Nanobody edits against bacterial DNA polymerase subunit beta

The target is a bacterial DNA polymerase subunit beta, or possibly one domain of it: MNRHAIEKLLAAHRAELGALGVRALSVFGSVARNEAGPQSDVDLLVEFEGTADFDRYMDLKFYLEDLLGRRVDLVTRGALRPRLQQIVEREAVRVA

The starting binder is a nanobody of 112 residues: EVQLVESGGGLVQAGGSLRLSCVASGITIEDNLMAWYRQPPGNERDWVATINSGTTFYADSVKGRFTVSRDNAKNTLYLQMNSLEPEDTATYYCWDVWNDIWGQGTLVTVSS

The predicted pose of the binder on its target:
Amino acid sequence: MNRHAIEKLLAAHRAELGALGVRALSVFGSVARNEAGPQSDVDLLVEFEGTADFDRYMDLKFYLEDLLGRRVDLVTRGALRPRLQQIVEREAVRVA
Amino acid sequence: EVQLVESGGGLVQAGGSLRLSCVASGITIEDNLMAWYRQPPGNERDWVATINSGTTFYADSVKGRFTVSRDNAKNTLYLQMNSLEPEDTATYYCWDVWNDIWGQGTLVTVSS
Repeated sequence: MNRHAIEKLLAAHRAELGALGVRALSVFGSVARNEAGPQSDVDLLVEFEGTADFDRYMDLKFYLEDLLGRRVDLVTRGALRPRLQQIVEREAVRVA
Repeated sequence: EVQLVESGGGLVQAGGSLRLSCVASGITIEDNLMAWYRQPPGNERDWVATINSGTTFYADSVKGRFTVSRDNAKNTLYLQMNSLEPEDTATYYCWDVWNDIWGQGTLVTVSS
């Protein structure tokens, strides 16, 4: 699964992502680097409209896993630890 | 090599139905993340439907009218299109998302 294909697919589902409260969604990690294999997990950074709660987080995670058929490592911007923040700043690509 | 070939397009009156097929060769599409897109004349490709294993997703404009499915034994993806409207006129493409492979497209024309 390459970055371009994931970008195109997630853009196609932008209306549903918006209904789930997503303001912005970015890919990072091996998918963003075009190093992901067909079996790779997908690392996504999300910014929610308004307050992010656990129910919204889990609804989005399940939606994305059902859509992509892959484990999704979903991270909110407020949960970025310093090492992960450096990775995101270096390589994250806005997909929705 | 790996190919996706769409068929089943044609001319149909508004309110009618068509079933599109997308036959895969060189790969097995069982449980693959697959999608249907369409390109209306003079426009960009628009998303229609997605299927991952047994879970399906639809654009708002086609919900309730279109159904995506697959037959693993025939290595074939389907799009059942009911209650067709002139706005559904487009070339329809199937896409294997993981392998990033597109079919050549099949034309659907819906007349009023």

The site joins two stretches of the target. One runs from M1 and N2 into a helix bearing A5, I6, K8, L9, A12 and H13. The other runs from helical Y63, E65, D66, L67 and L68 into a loop of G69, R70 and R71. A strand contributes target V42. Numbering is sequential along each chain and follows no antibody scheme. Every structure and binding outcome here comes from computation, and none is measured. Each variant is made from the working design, the best so far, and compared with it. Edits are always to the binder.

The first variant combines F57→S and D100→Q. In CDR2, F57 lies against target H13, Y63, D66 and L67, while D100 in CDR3 only grazes target N2 and H4. The predicted effect on binding is strongly unfavorable. The variant cannot be placed reliably on the target, so its contacts are unknown. Losing the phenyl ring is a plausible cause, although the two edits are not separated.

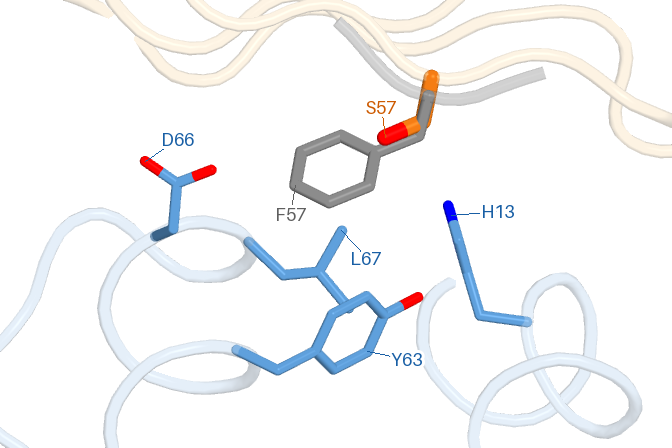
F57→S beside target H13, Y63, D66 and L67, with the old side chain gray, the new one orange and target residues blue. Dashes in these pictures mark polar contacts in a single prediction; some don't hold up in repeat predictions, and the text doesn't count them.

The next variant carries L33→K and T50→S. L33 in CDR1 touches target L9 and L68, and T50 in CDR2 hydrogen-bonds to target H13 and rests on L67. The bottom line is much poorer predicted binding. No dependable pose emerges. A charged lysine may sit badly among the target's leucines, and serine lacks threonine's methyl group, so either edit could be responsible.

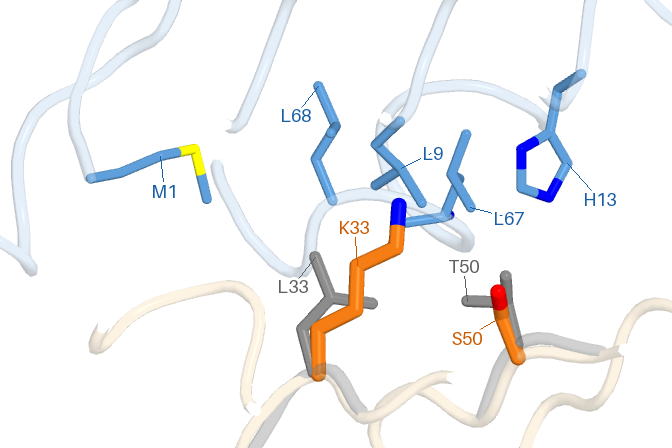
L33→K and T50→S, laid onto the earlier design's pose, with target M1, L9, H13, L67 and L68.

V97→L alters a CDR3 residue that sits against target A5 and L9. With this edit, the modelled interaction is severely undermined. The binder's placement becomes uncertain. Leucine is also hydrophobic but reaches farther than valine, which suggests that there is little spare room against this helix.

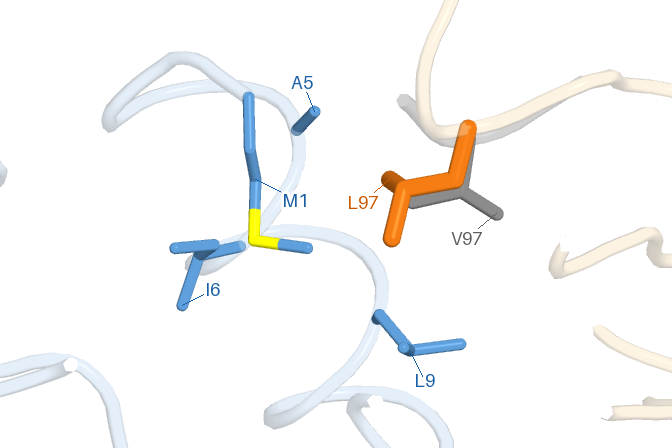
V97→L with target M1, A5, I6 and L9.

N52→H replaces a CDR2 asparagine that hydrogen-bonds to the backbone of target D66 and touches L67. The edit is expected to make the binder far less potent at binding than the working design. There is no trustworthy pose to inspect, but the histidine ring may be too bulky to sit so near the target's main chain.

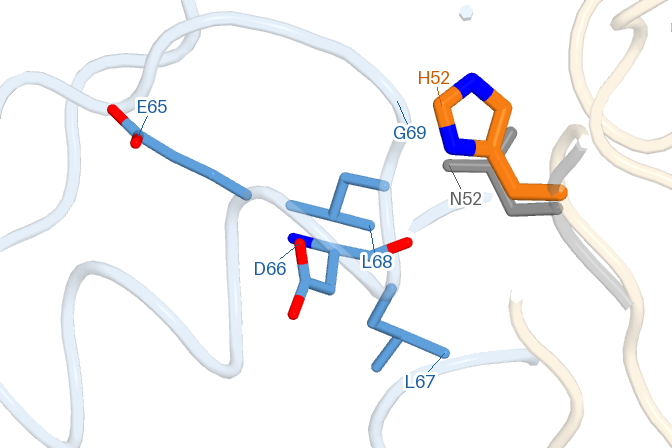
N52→H with target E65, D66, L67, L68 and G69.

Another variant pairs L33→P with F57→N, replacing the leucine on target L9 and L68 and the ring on target H13, Y63, D66 and L67. Should the binder carry both, its predicted affinity falls sharply. The new contacts cannot be assigned. Proline may distort CDR1, and asparagine offers little nonpolar surface, but their shares in the loss are unknown.

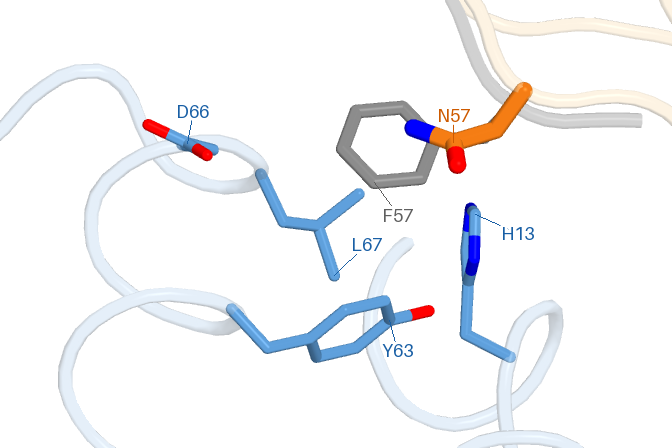
F57→N with target H13, Y63, D66 and L67.

F57→I, made alone, changes the same contact with target H13, Y63, D66 and L67. For this edit, computed binding is much lower. The model finds no convincing arrangement of the complex. Hydrophobicity alone seems insufficient here, and the patch probably suits the size and flat shape of phenylalanine.

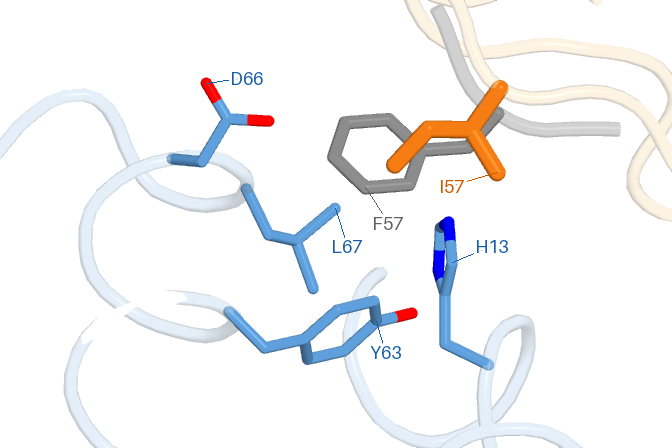
F57→I with target H13, Y63, D66 and L67.

T50→Q lengthens the side chain that bonds to target H13 and leans on L67. Its predicted effect on binding is favorable, and Q50 enters the working design. Glutamine keeps the bond to target H13 and adds one to the backbone of L67. Its amide can both donate and accept hydrogen bonds, and bridging the two stretches of the site probably outweighs the packing lost elsewhere, of binder L33 on target L9 and binder N52 on target L67.

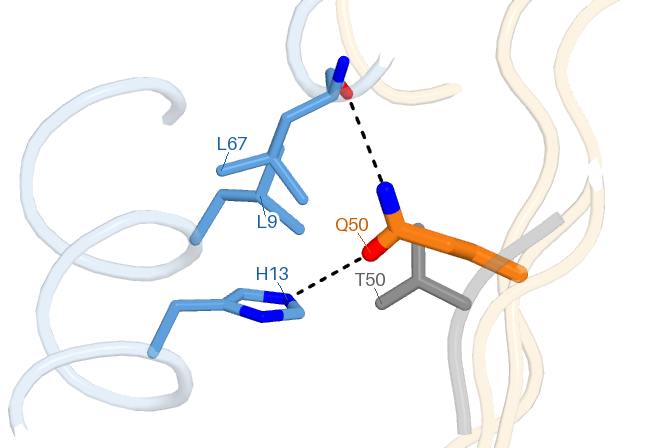
T50→Q with target L9, H13 and L67.

T55→S and D100→S come together. In the working design, T55 of CDR2 just brushes target D66, and binder D100 hydrogen-bonds to target N2. The net result is poorer predicted binding, so neither edit is kept. S55 forms a hydrogen bond to target D66, and S100 retains the one to target N2. These contacts do not explain the decline.

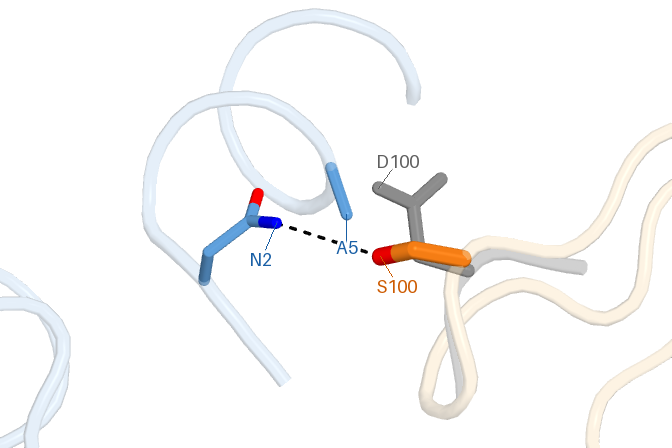
D100→S with target N2 and A5.

N52→S and G54→R both fall in CDR2. N52 bonds to the backbone of target D66, while G54 has no lasting contact. With the pair, the modelled interaction is reinforced, and both edits are carried forward. S52 only skims target D66 and G69, but R54 now lies against target E65. A positive side chain beside this acidic end of the helix is a likely benefit, though this variant cannot credit either edit alone.

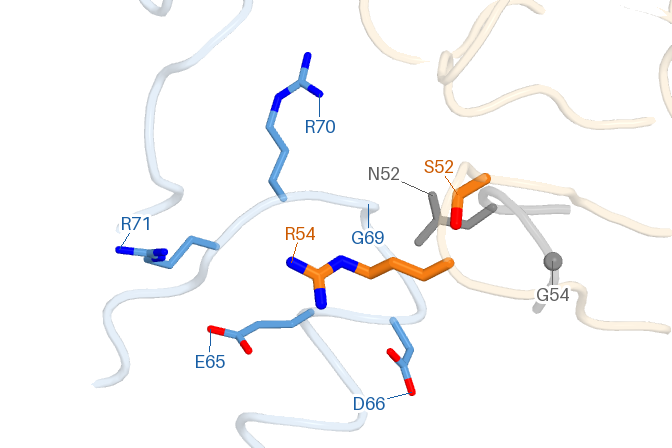
N52→S and G54→R with target E65, D66, G69, R70 and R71.

I29→V shortens a CDR1 residue that makes no consistent contact with the target. The edit is predicted to leave the binder less potent at binding, and I29 stays. Valine makes no consistent contact either, so the interface offers no explanation. An indirect effect on the loop's shape is possible.

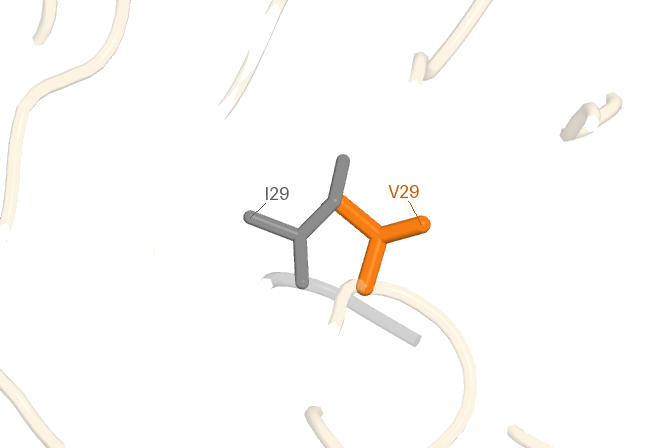
I29→V, with no target residue close enough to be drawn.

T55→A trims a side chain that by now rests on target D66. Should the binder carry it, its computed affinity rises, and A55 joins the working design. Alanine still touches target D66, and the gains appear in its neighbors. Binder S52 and S53 hydrogen-bond to the backbones of target D66 and G69 respectively, and binder R54 forms a salt bridge with target E65. A small, nonpolar side chain may let the whole loop settle against the target.

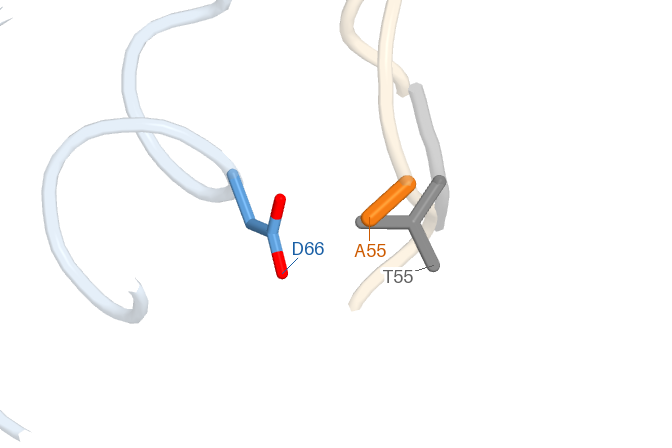
T55→A with target D66.

S52→K replaces the serine now bonded to the backbone of target D66. For this edit, predicted binding is far lower, and S52 stays. Lysine lies against target G69 without making that bond. Binder S53 also loses its bond to target G69, and binder R54 loses both its packing and its salt bridge with target E65. As with histidine, a large residue here probably displaces the loop.

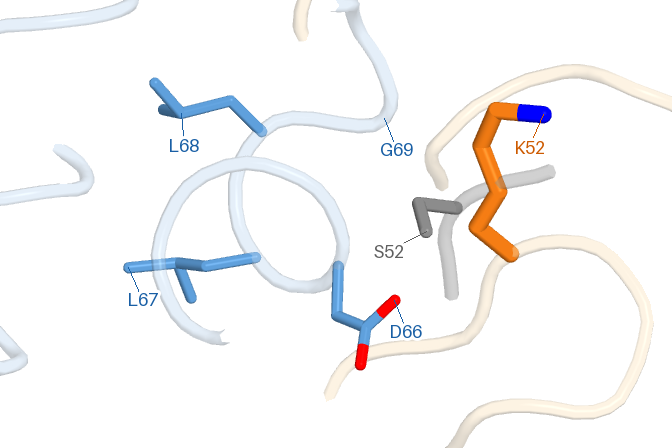
S52→K with target D66, L67, L68 and G69.

Q50→I exchanges the glutamine that touches target L9 and bonds to H13 and the L67 backbone. The computed effect on binding is very unfavorable, and Q50 is retained. Isoleucine touches all three target residues but can hydrogen-bond to none through its side chain. A new backbone-to-backbone bond between binder W98 and target N2 does not make up the difference, which suggests that glutamine's value lies in its polar contacts.

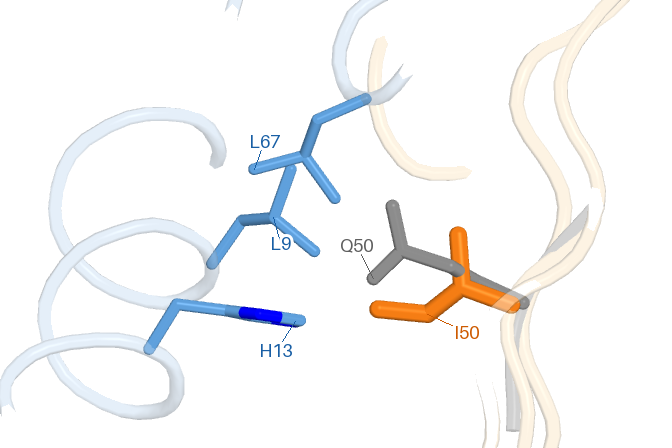
Q50→I with target L9, H13 and L67.

F57→W enlarges the ring that, in the working design, covers target Y63, D66 and L67. The upshot is much poorer modelled binding, so F57 remains. Tryptophan keeps target D66 and L67 but trades Y63 for H13. Binder A55 comes away from target D66, while binder R54 gains a salt bridge to that aspartate. The larger ring seems to shift how CDR2 sits, at a cost the extra salt bridge does not repay.

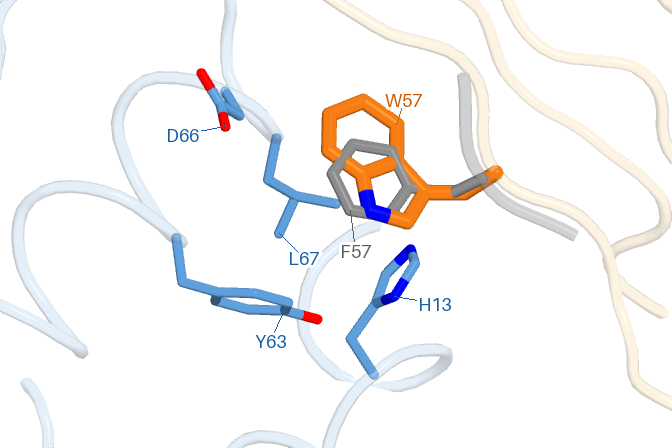
F57→W with target H13, Y63, D66 and L67.

R54→H replaces the arginine that lies along target E65, D66 and G69 and forms a salt bridge with E65. With this edit, the predicted interaction is weakened, and R54 is kept. Histidine still touches target D66 and G69 and bonds to the backbone of E65, but the salt bridge is gone, as is the bond from binder S53 to target G69. Being shorter and mostly neutral, it probably cannot match arginine's reach and charge.

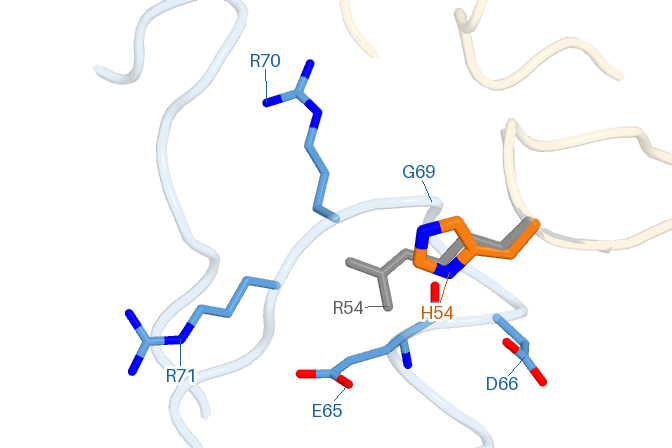
R54→H with target E65, D66, G69, R70 and R71.

A55→I and D100→T are made together. A55 touches target D66, and D100 bonds to target N2 and rests on A5. Should the binder carry both, its expected affinity drops steeply, and neither is adopted. I55 still meets target D66, but T100 hardly reaches target N2 and A5. Binder S53 loses its bond to target G69, and binder R54 loses its hold on target E65. Bulk at position 55 may unseat CDR2, though the weaker CDR3 contact could also matter.

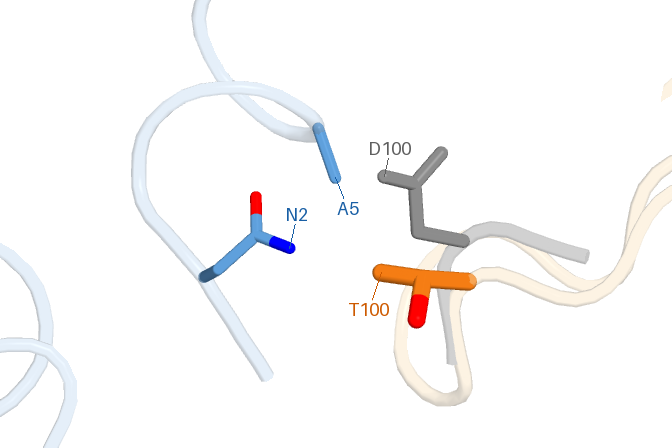
D100→T with target N2 and A5.

The best design overall carries T50→Q, N52→S, G54→R and T55→A, has a confidently modelled interface, and is predicted to bind far better than the start: EVQLVESGGGLVQAGGSLRLSCVASGITIEDNLMAWYRQPPGNERDWVAQISSRATFYADSVKGRFTVSRDNAKNTLYLQMNSLEPEDTATYYCWDVWNDIWGQGTLVTVSS

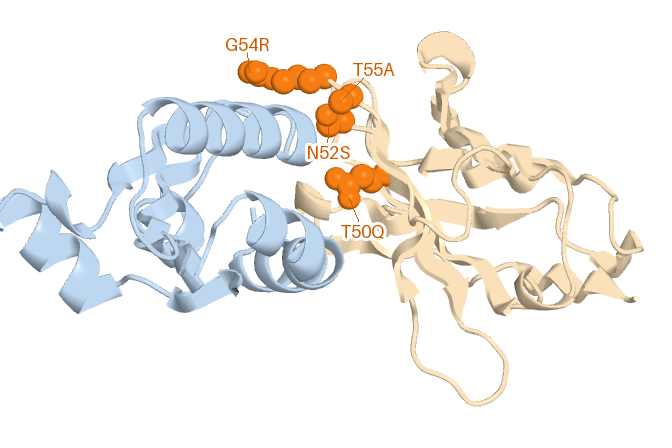
The whole final complex, with the target pale blue, the binder pale orange and the side chains that differ from the start as orange spheres.

The predictions favor a binder that covers the target's nonpolar helical surface and holds the nearby helix end with polar contacts. In CDR3, W95 and V97 cover target A5 and L9, while W98 touches target M1, I6, V42, L68 and R70 and bonds to the L68 backbone. Binder L33 also meets target L68, and binder D100 bonds to target N2. From the framework, Y37 and W102 meet target K8, and W47 meets target A12 and H13. None of these aromatic residues is edited, so their importance is inferred from contacts alone.

In CDR2, the predictions favor glutamine at 50 to bridge target H13 and the L67 backbone, a compact polar residue at 52, arginine at 54 for target E65, alanine at 55 and phenylalanine at 57, with binder S53 able to reach target G69. They disfavor large residues at 52, isoleucine at 50, an aliphatic side chain or a bigger ring at 57, and even the conservative edits V97→L and I29→V. Lysine or proline at 33, serine or isoleucine at 55 and replacements for D100 also look best avoided, although that evidence comes only from paired edits.